The target was the SOS response-associated peptidase YedK from Methanomassiliicoccales.

Target sequence: MCGRFSLGLVYGFSTRFGVPEVPELKPRYNIAPFQQVPVIVGGQAKSVRMMRWGLVPHWAKGEEFGLKLINVRSESALEKPMFKPLLNRQRCLVPATGFYEWQKQGPRKRPFHIRVKDQEYFAMAGIFDTWSKEGTDLVTFSILTTAANEAISPIHDRMPVILRPERESDWVSEEVLSADVLSELFQPLPSSSMDAYPVSDMVNDSRADHPDMVVPQRMQQATLF

Starting minibinder sequence: QSTFVELAKRAYRFLEEDDERGLQYYGEDNEEVKRFIRSLLREQADRGDEEAREFLRRIRRRQ

Folding the sequences together gives this model.
């Protein structure tokens, strides 16, 4: 499960994504499921919406459904009736500065922060829906995942679908994308594009939010014990 | 009002009922989602939430 990420920068966000200025955007270093997150949607022009992480389909009986759908596997999503309409019409970009994965090391798990080289911001591919109860709307999203590339597979077997900047507008366009185009977009980024480094275990506390969470924790092999 | 722990417990029981009926959601594998929800509950239990701790104990007894 890809279940944590960072958006630890506010400078240049609107220029990078081609969206209107977001006046209350704040750096966040430990975004967890069920939190409200700035997400980019298409239309006549790209815009930012606040959405909760954890997809609650419009037909769901309760909002706890979102804990089951923080990720959707891209390899089979188009074949599934519950996801096909969302892949056709309700795609979104999830802006990030990095994501976290935990590597198993015997009885312990070591957190890593993972970035895309030469990109201060990147966008994960998402799908969203609107769930309504008692006249109140809840807009939620899920992050699409793919098989980990060789840079990530030593840490975890899955990674988010990360879009190349020149493909971001295609992903949030109003066009229905063919299965072949979707398959191309869902390919994992090349391993040479990735930068992964260990971080402190402060990030284990999902309620904490501190800039030191993205700071590299460089360790020699002999100090791992 | 529903707390995060109450929502997590409901989501977990919903997955257990789906497994008993042979139903699978098309997202992640149900067992992987159960592990994820257990990890969320464990975080709350480690911070002293007794409902999360008790729920995790009951899950272990059934397995």

All structures and binding effects described here were computed rather than measured.

## Mutant 1: L15F

Basically, L15F pushed predicted binding sharply downward. Leu15, in the binder's first helix, had rested against target Lys68, and with phenylalanine there the binder could not be placed reliably. Leucine suits the hydrocarbon stem of a lysine, whereas a rigid ring may have been too bulky.

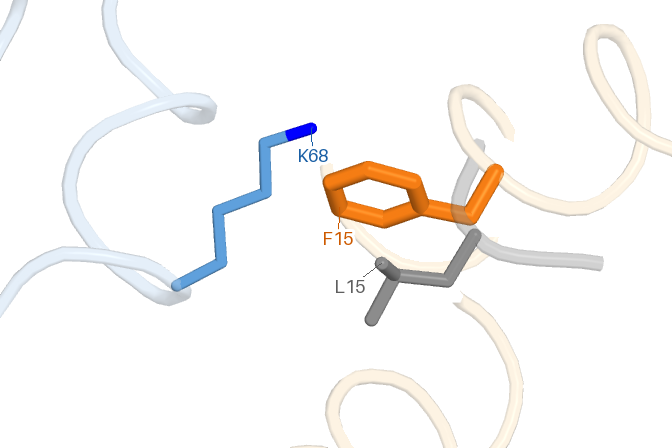
L15F beside target Lys68, with the old side chain in gray, the new one in orange and the target in blue. Dashes in these pictures mark polar contacts in a single prediction; a bond that most other predictions lack is treated as absent in the text.

## Mutant 2: I37K

In terms of predicted binding, I37K made the binder far inferior to the parent sequence. Ile37, in the second helix, had only grazed target Leu67, yet no convincing complex emerged. So slight a contact explained little; lysine may instead have disturbed the binder's own hydrophobic packing.

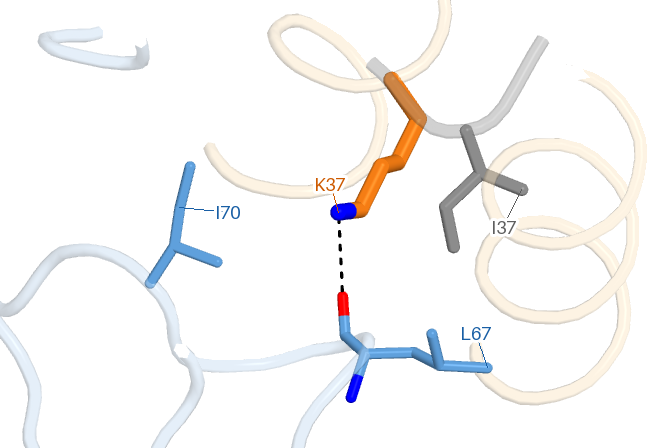
I37K with target Leu67 and Ile70.

## Mutant 3: A11K/E32R

A11K/E32R was likely a major setback for modelled binding. Ala11, in the first helix, had nestled against target Glu64 and Leu67. Glu32, in the second, had hydrogen-bonded to the backbone of target Met1 and formed a salt bridge with Arg73. The mutant had no dependable binding mode, which could have reflected crowding at position 11, charge repulsion at position 32, or both.

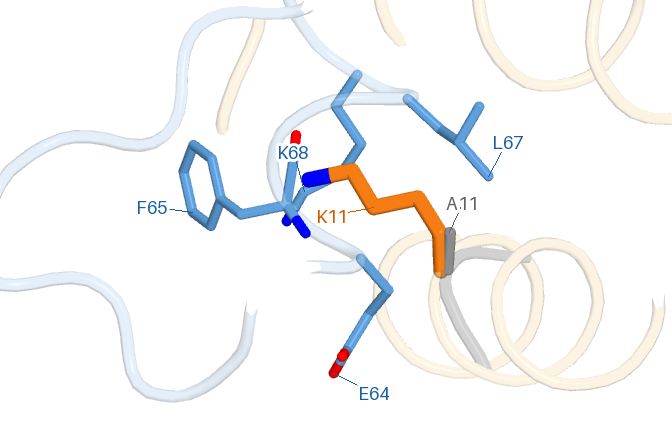
A11K, overlaid on the parent's pose, with target Glu64, Phe65, Leu67 and Lys68.

## Mutant 4: R47Q

For R47Q, the computed binding verdict was neutral. Arg47, in the second helix, had formed a salt bridge with target Asp205 while lying against the like-charged Arg207. Glutamine hydrogen-bonded to both, so giving up an attraction and a repulsion together may have evened out. The edit was not kept.

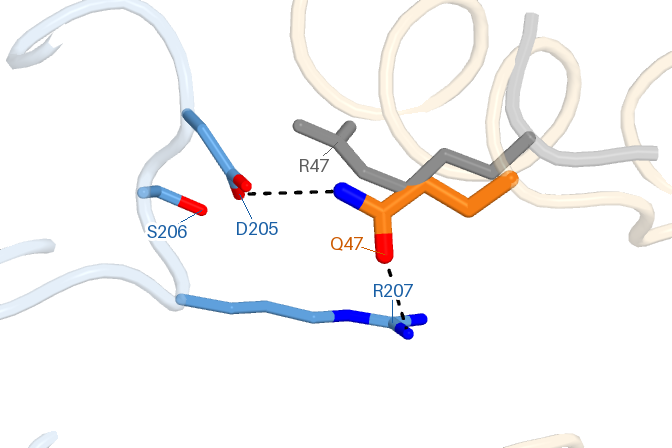
R47Q with target Asp205, Ser206 and Arg207.

## Mutant 5: F36I

Given F36I, binding was expected to be greatly diminished. Phe36, in the second helix, had covered a nonpolar patch formed by target Met1, Pro33 and Ile70. Isoleucine left the binder's placement uncertain, suggesting that the patch needed the ring's reach and breadth as well as its hydrophobicity.

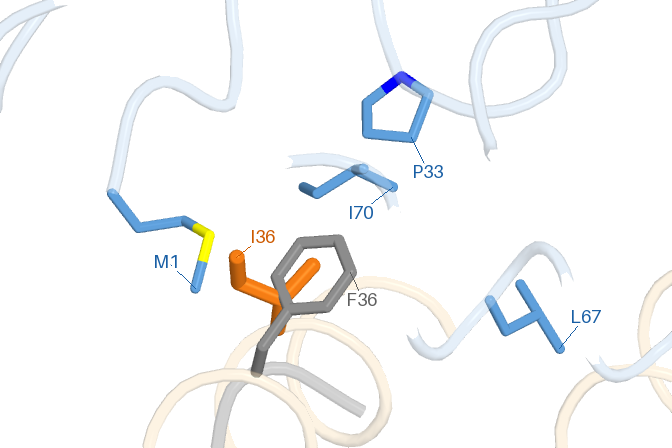
F36I with target Met1, Pro33, Leu67 and Ile70.

## Mutant 6: A8T/A11G

Predicted binding after A8T/A11G was much weaker. In the first helix, Ala8 had brushed target Leu67, while Ala11 had sat against Glu64 and Leu67. No well-defined complex remained. Glycine removed a contacting methyl group, and both new residues favor helices less than alanine does, but their effects could not be separated.

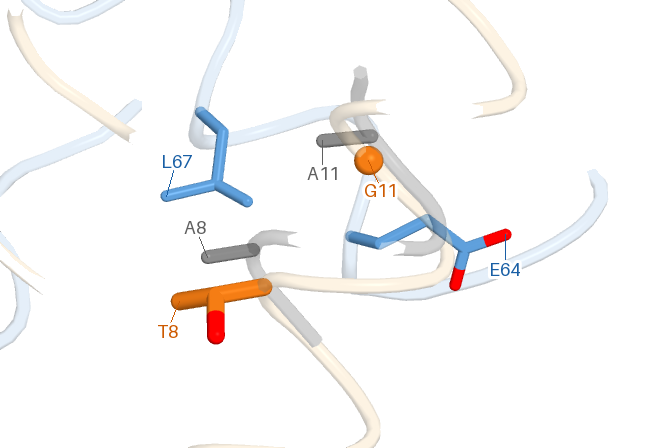
A8T/A11G with target Glu64 and Leu67.

## Mutant 7: A8F/A11R

Basically, A8F/A11R drove computed binding far downward. Large side chains replaced the same alanines near target Leu67, and the binder found no trustworthy position. Either edit may have overfilled the space where the first helix approached the target.

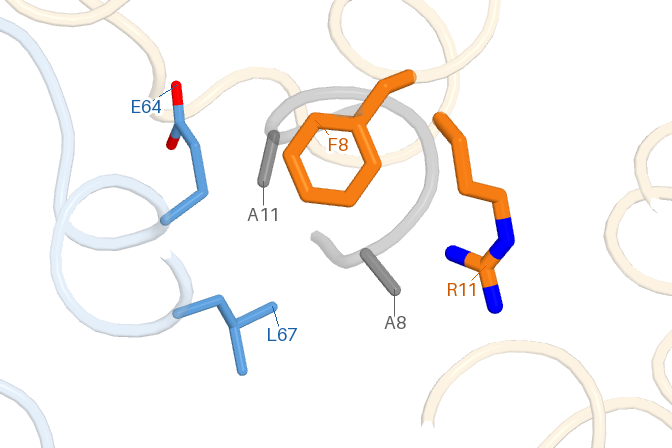
A8F/A11R, overlaid on the parent's pose, with target Glu64 and Leu67.

## Mutant 8: N30I

In terms of modelled binding, N30I made the binder superior to the parent sequence. Position 30, in the second helix, had no persistent target contact before or after. Elsewhere, binder Asp18 gained a salt bridge with target Lys68, and binder Glu32 came near the like-charged target Asp157. The benefit was presumably indirect, perhaps through a steadier helix. N30I was carried forward.

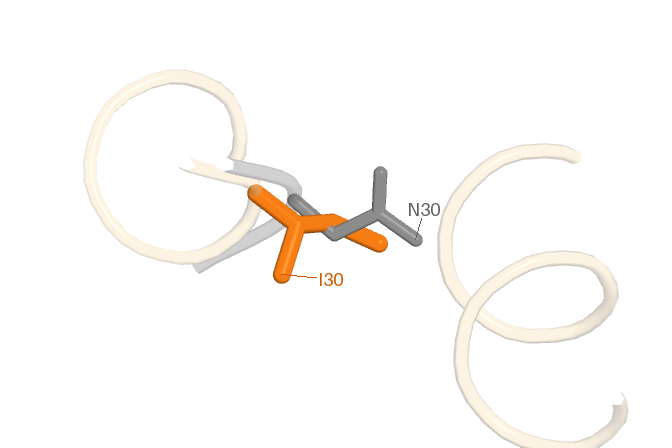
N30I, with no target residue near enough to show.

## Mutant 9: A8F/E28R

A8F/E28R was predicted to be a large setback. Binder Ala8 had lightly touched target Leu67, while Glu28, in the binder's loop, had lain against target Asn71 and paired with Arg73. The complex could no longer be modelled with confidence. An arginine facing Arg73 was plausibly repelled, but A8F had also appeared in an earlier losing mutant and could have been responsible.

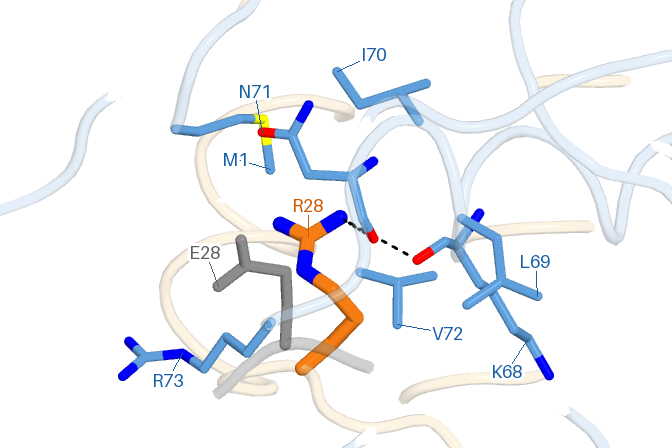
E28R with target Met1 and the stretch from Lys68 to Arg73.

## Mutant 10: L7V

For L7V, the predicted binding verdict was strongly unfavorable. Leu7, in the first helix, had leaned on target Glu63 and Glu64, and valine yielded no credible docked arrangement. Its shorter side chain may have failed to reach them, and its branching near the backbone may have weakened the helix.

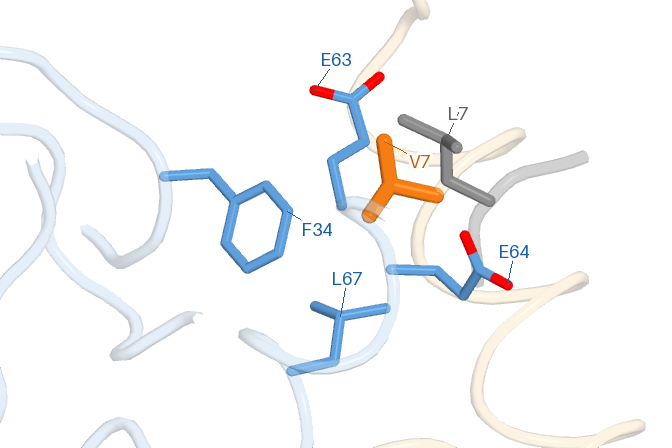
L7V with target Phe34, Glu63, Glu64 and Leu67.

## Mutant 11: R47P

Given R47P, the expectation was for much poorer binding. Proline lost the arginine's contacts with target Asp205 and Arg207. Binder Glu43 also lost its hydrogen bond to the backbone of target Ser206, and new links from binder Glu43 to target Arg4 and binder Gln44 to Ser206 did not compensate. Since glutamine had been tolerated, helix distortion seemed a likelier cause than the missing charge.

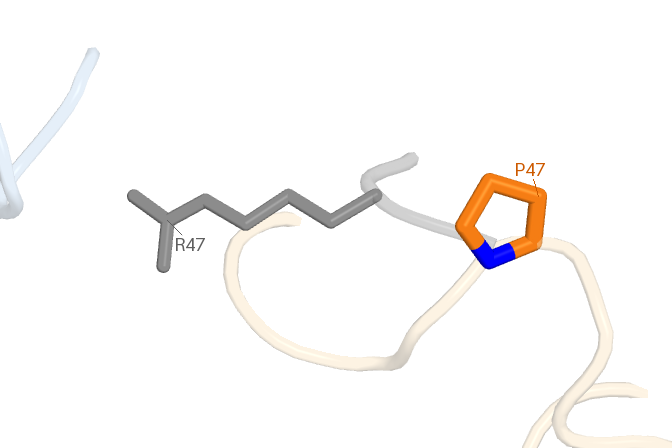
R47P, with the old binder overlaid on the new pose and no target residue near enough to show.

## Mutant 12: F4M/F14Q

Computed binding after F4M/F14Q was much stronger. In the first helix, Met4 preserved the phenylalanine's packing against target Phe34 and Leu67, and binder Leu7 now reached Phe34 too. Phe14 had merely rested on target Glu64, whereas Gln14 hydrogen-bonded to Glu64 and Lys68, although binder Asp18 lost its salt bridge to that lysine.

An amide plausibly suited these charged neighbors better than a ring, and flexible methionine may have let the helix settle. Neither edit was tested alone, and both joined the parent sequence.

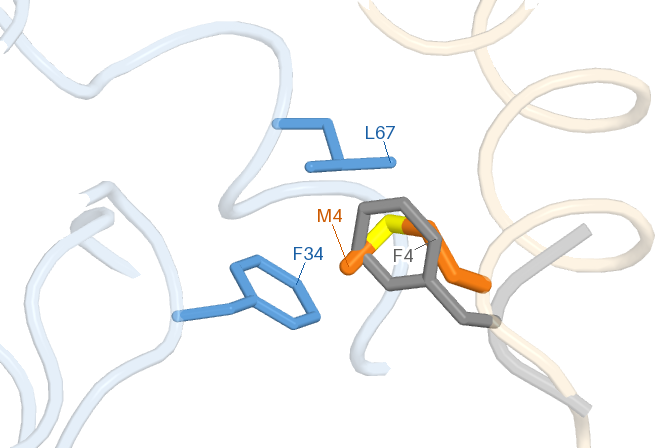
F4M with target Phe34 and Leu67.

## Mutant 13: Y25F

Basically, Y25F moved predicted binding neither up nor down. Tyr25, in the loop, had skimmed target Phe65, Lys68 and Lys80, and phenylalanine made similarly faint contact with Lys80, Met82 and Phe83. The hydroxyl apparently contributed little, and the parent sequence retained tyrosine.

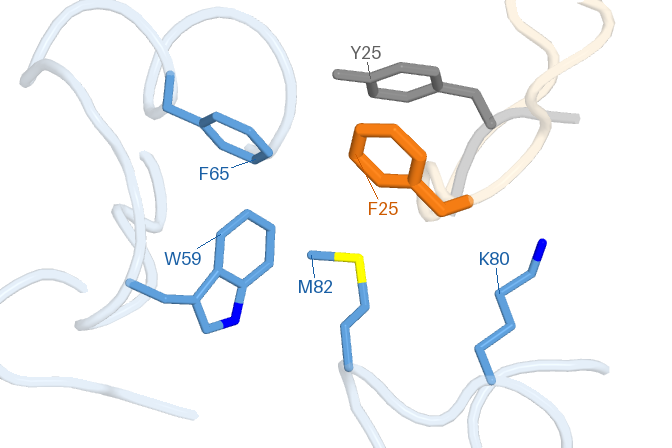
Y25F, with the old binder overlaid on the new pose, beside target Trp59, Phe65, Lys80 and Met82.

## Mutant 14: Y26P

In terms of expected binding, Y26P left the binder on par with the parent sequence. This loop position exchanged contact with target Phe65 for contact with Met82 and Phe83, while binder Gln24 gained a hydrogen bond to target Lys80. One nonpolar patch seemed to substitute for another, and the edit was not adopted.

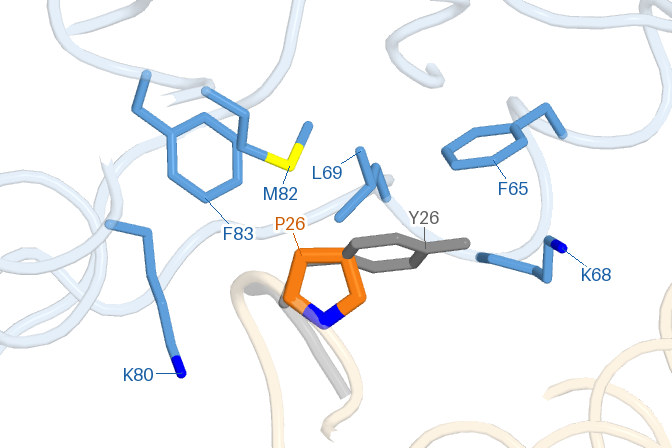
Y26P with target Phe65, Lys80, Met82 and Phe83 among its neighbors.

## Mutant 15: R35E

R35E was likely an improvement, according to the prediction. Neither side chain at this second-helix position held a lasting target contact. Elsewhere, binder Asp18 regained its salt bridge with target Lys68, binder Gly27 formed a backbone-to-backbone hydrogen bond with that lysine, and binder Tyr25 settled against target Trp59. The charge reversal may have helped seat the loop indirectly. R35E was carried forward.

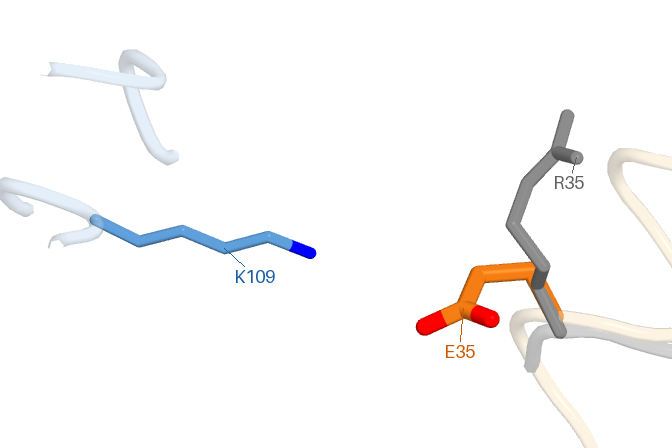
R35E with target Lys109.

## Mutant 16: D29T

For D29T, the modelled binding verdict was unfavorable. Both aspartate and threonine at this loop position only grazed target Arg73. However, binder Asp18 and Gly27 lost their bonds to target Lys68, and binder Leu40 came away from target Leu67. New contacts, including a salt bridge from binder Glu32 to target Arg73, did not make up the difference. Aspartate may have supported the loop's shape, and it was retained.

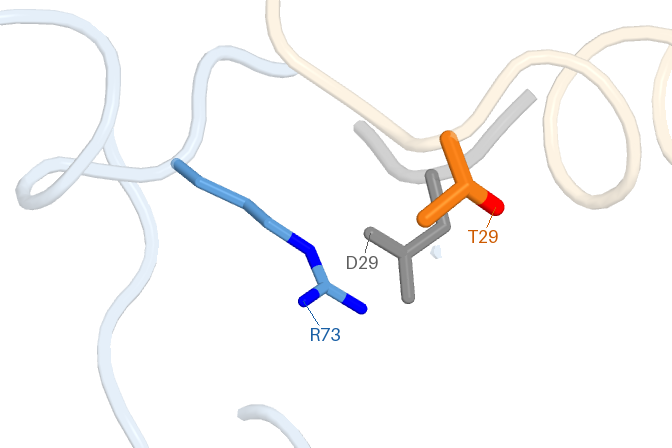
D29T with target Arg73.

## The resulting design

The best design carried F4M/F14Q/N30I/R35E. It had a confidently modelled interface and was predicted to bind far better than the start.

Final sequence: QSTMVELAKRAYRQLEEDDERGLQYYGEDIEEVKEFIRSLLREQADRGDEEAREFLRRIRRRQ

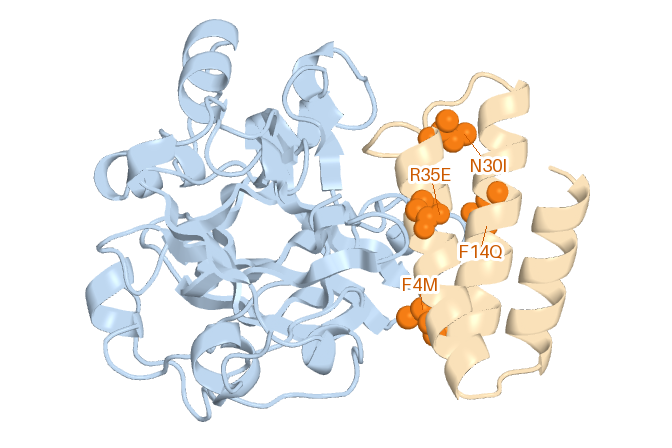
The final complex, with the target in pale blue, the binder in pale orange and the side chains changed by F4M/F14Q/N30I/R35E as orange spheres.

## What this target wanted

The predictions favored nonpolar cover for target Phe34 and Leu67, supplied by binder Met4, Leu7, Ala11 and Leu40, and an aromatic ring at binder position 36 against target Met1, Pro33, Leu67 and Ile70. Around target Glu64 and Lys68, they favored Leu15 for packing, with polar partners in binder Arg10, Gln14, Asp18 and the Gly27 backbone. Acidic binder Glu28 paired with target Arg73, and binder Glu43 hydrogen-bonded to target Ser206. Position 47 accepted arginine or glutamine, and loop positions 25 and 26 tolerated the edits tried. Binder Ile30 and Glu35 improved predicted binding without steady contact, so positions outside the interface also mattered.

The predictions argued against shortening Leu7 or Phe36, enlarging Leu15, or placing lysine at position 37, threonine at 29 or proline at 47. Replacing Ala8 or Ala11 and reversing the charge of Glu28 or Glu32 also looked risky, although those edits were only ever tested in pairs.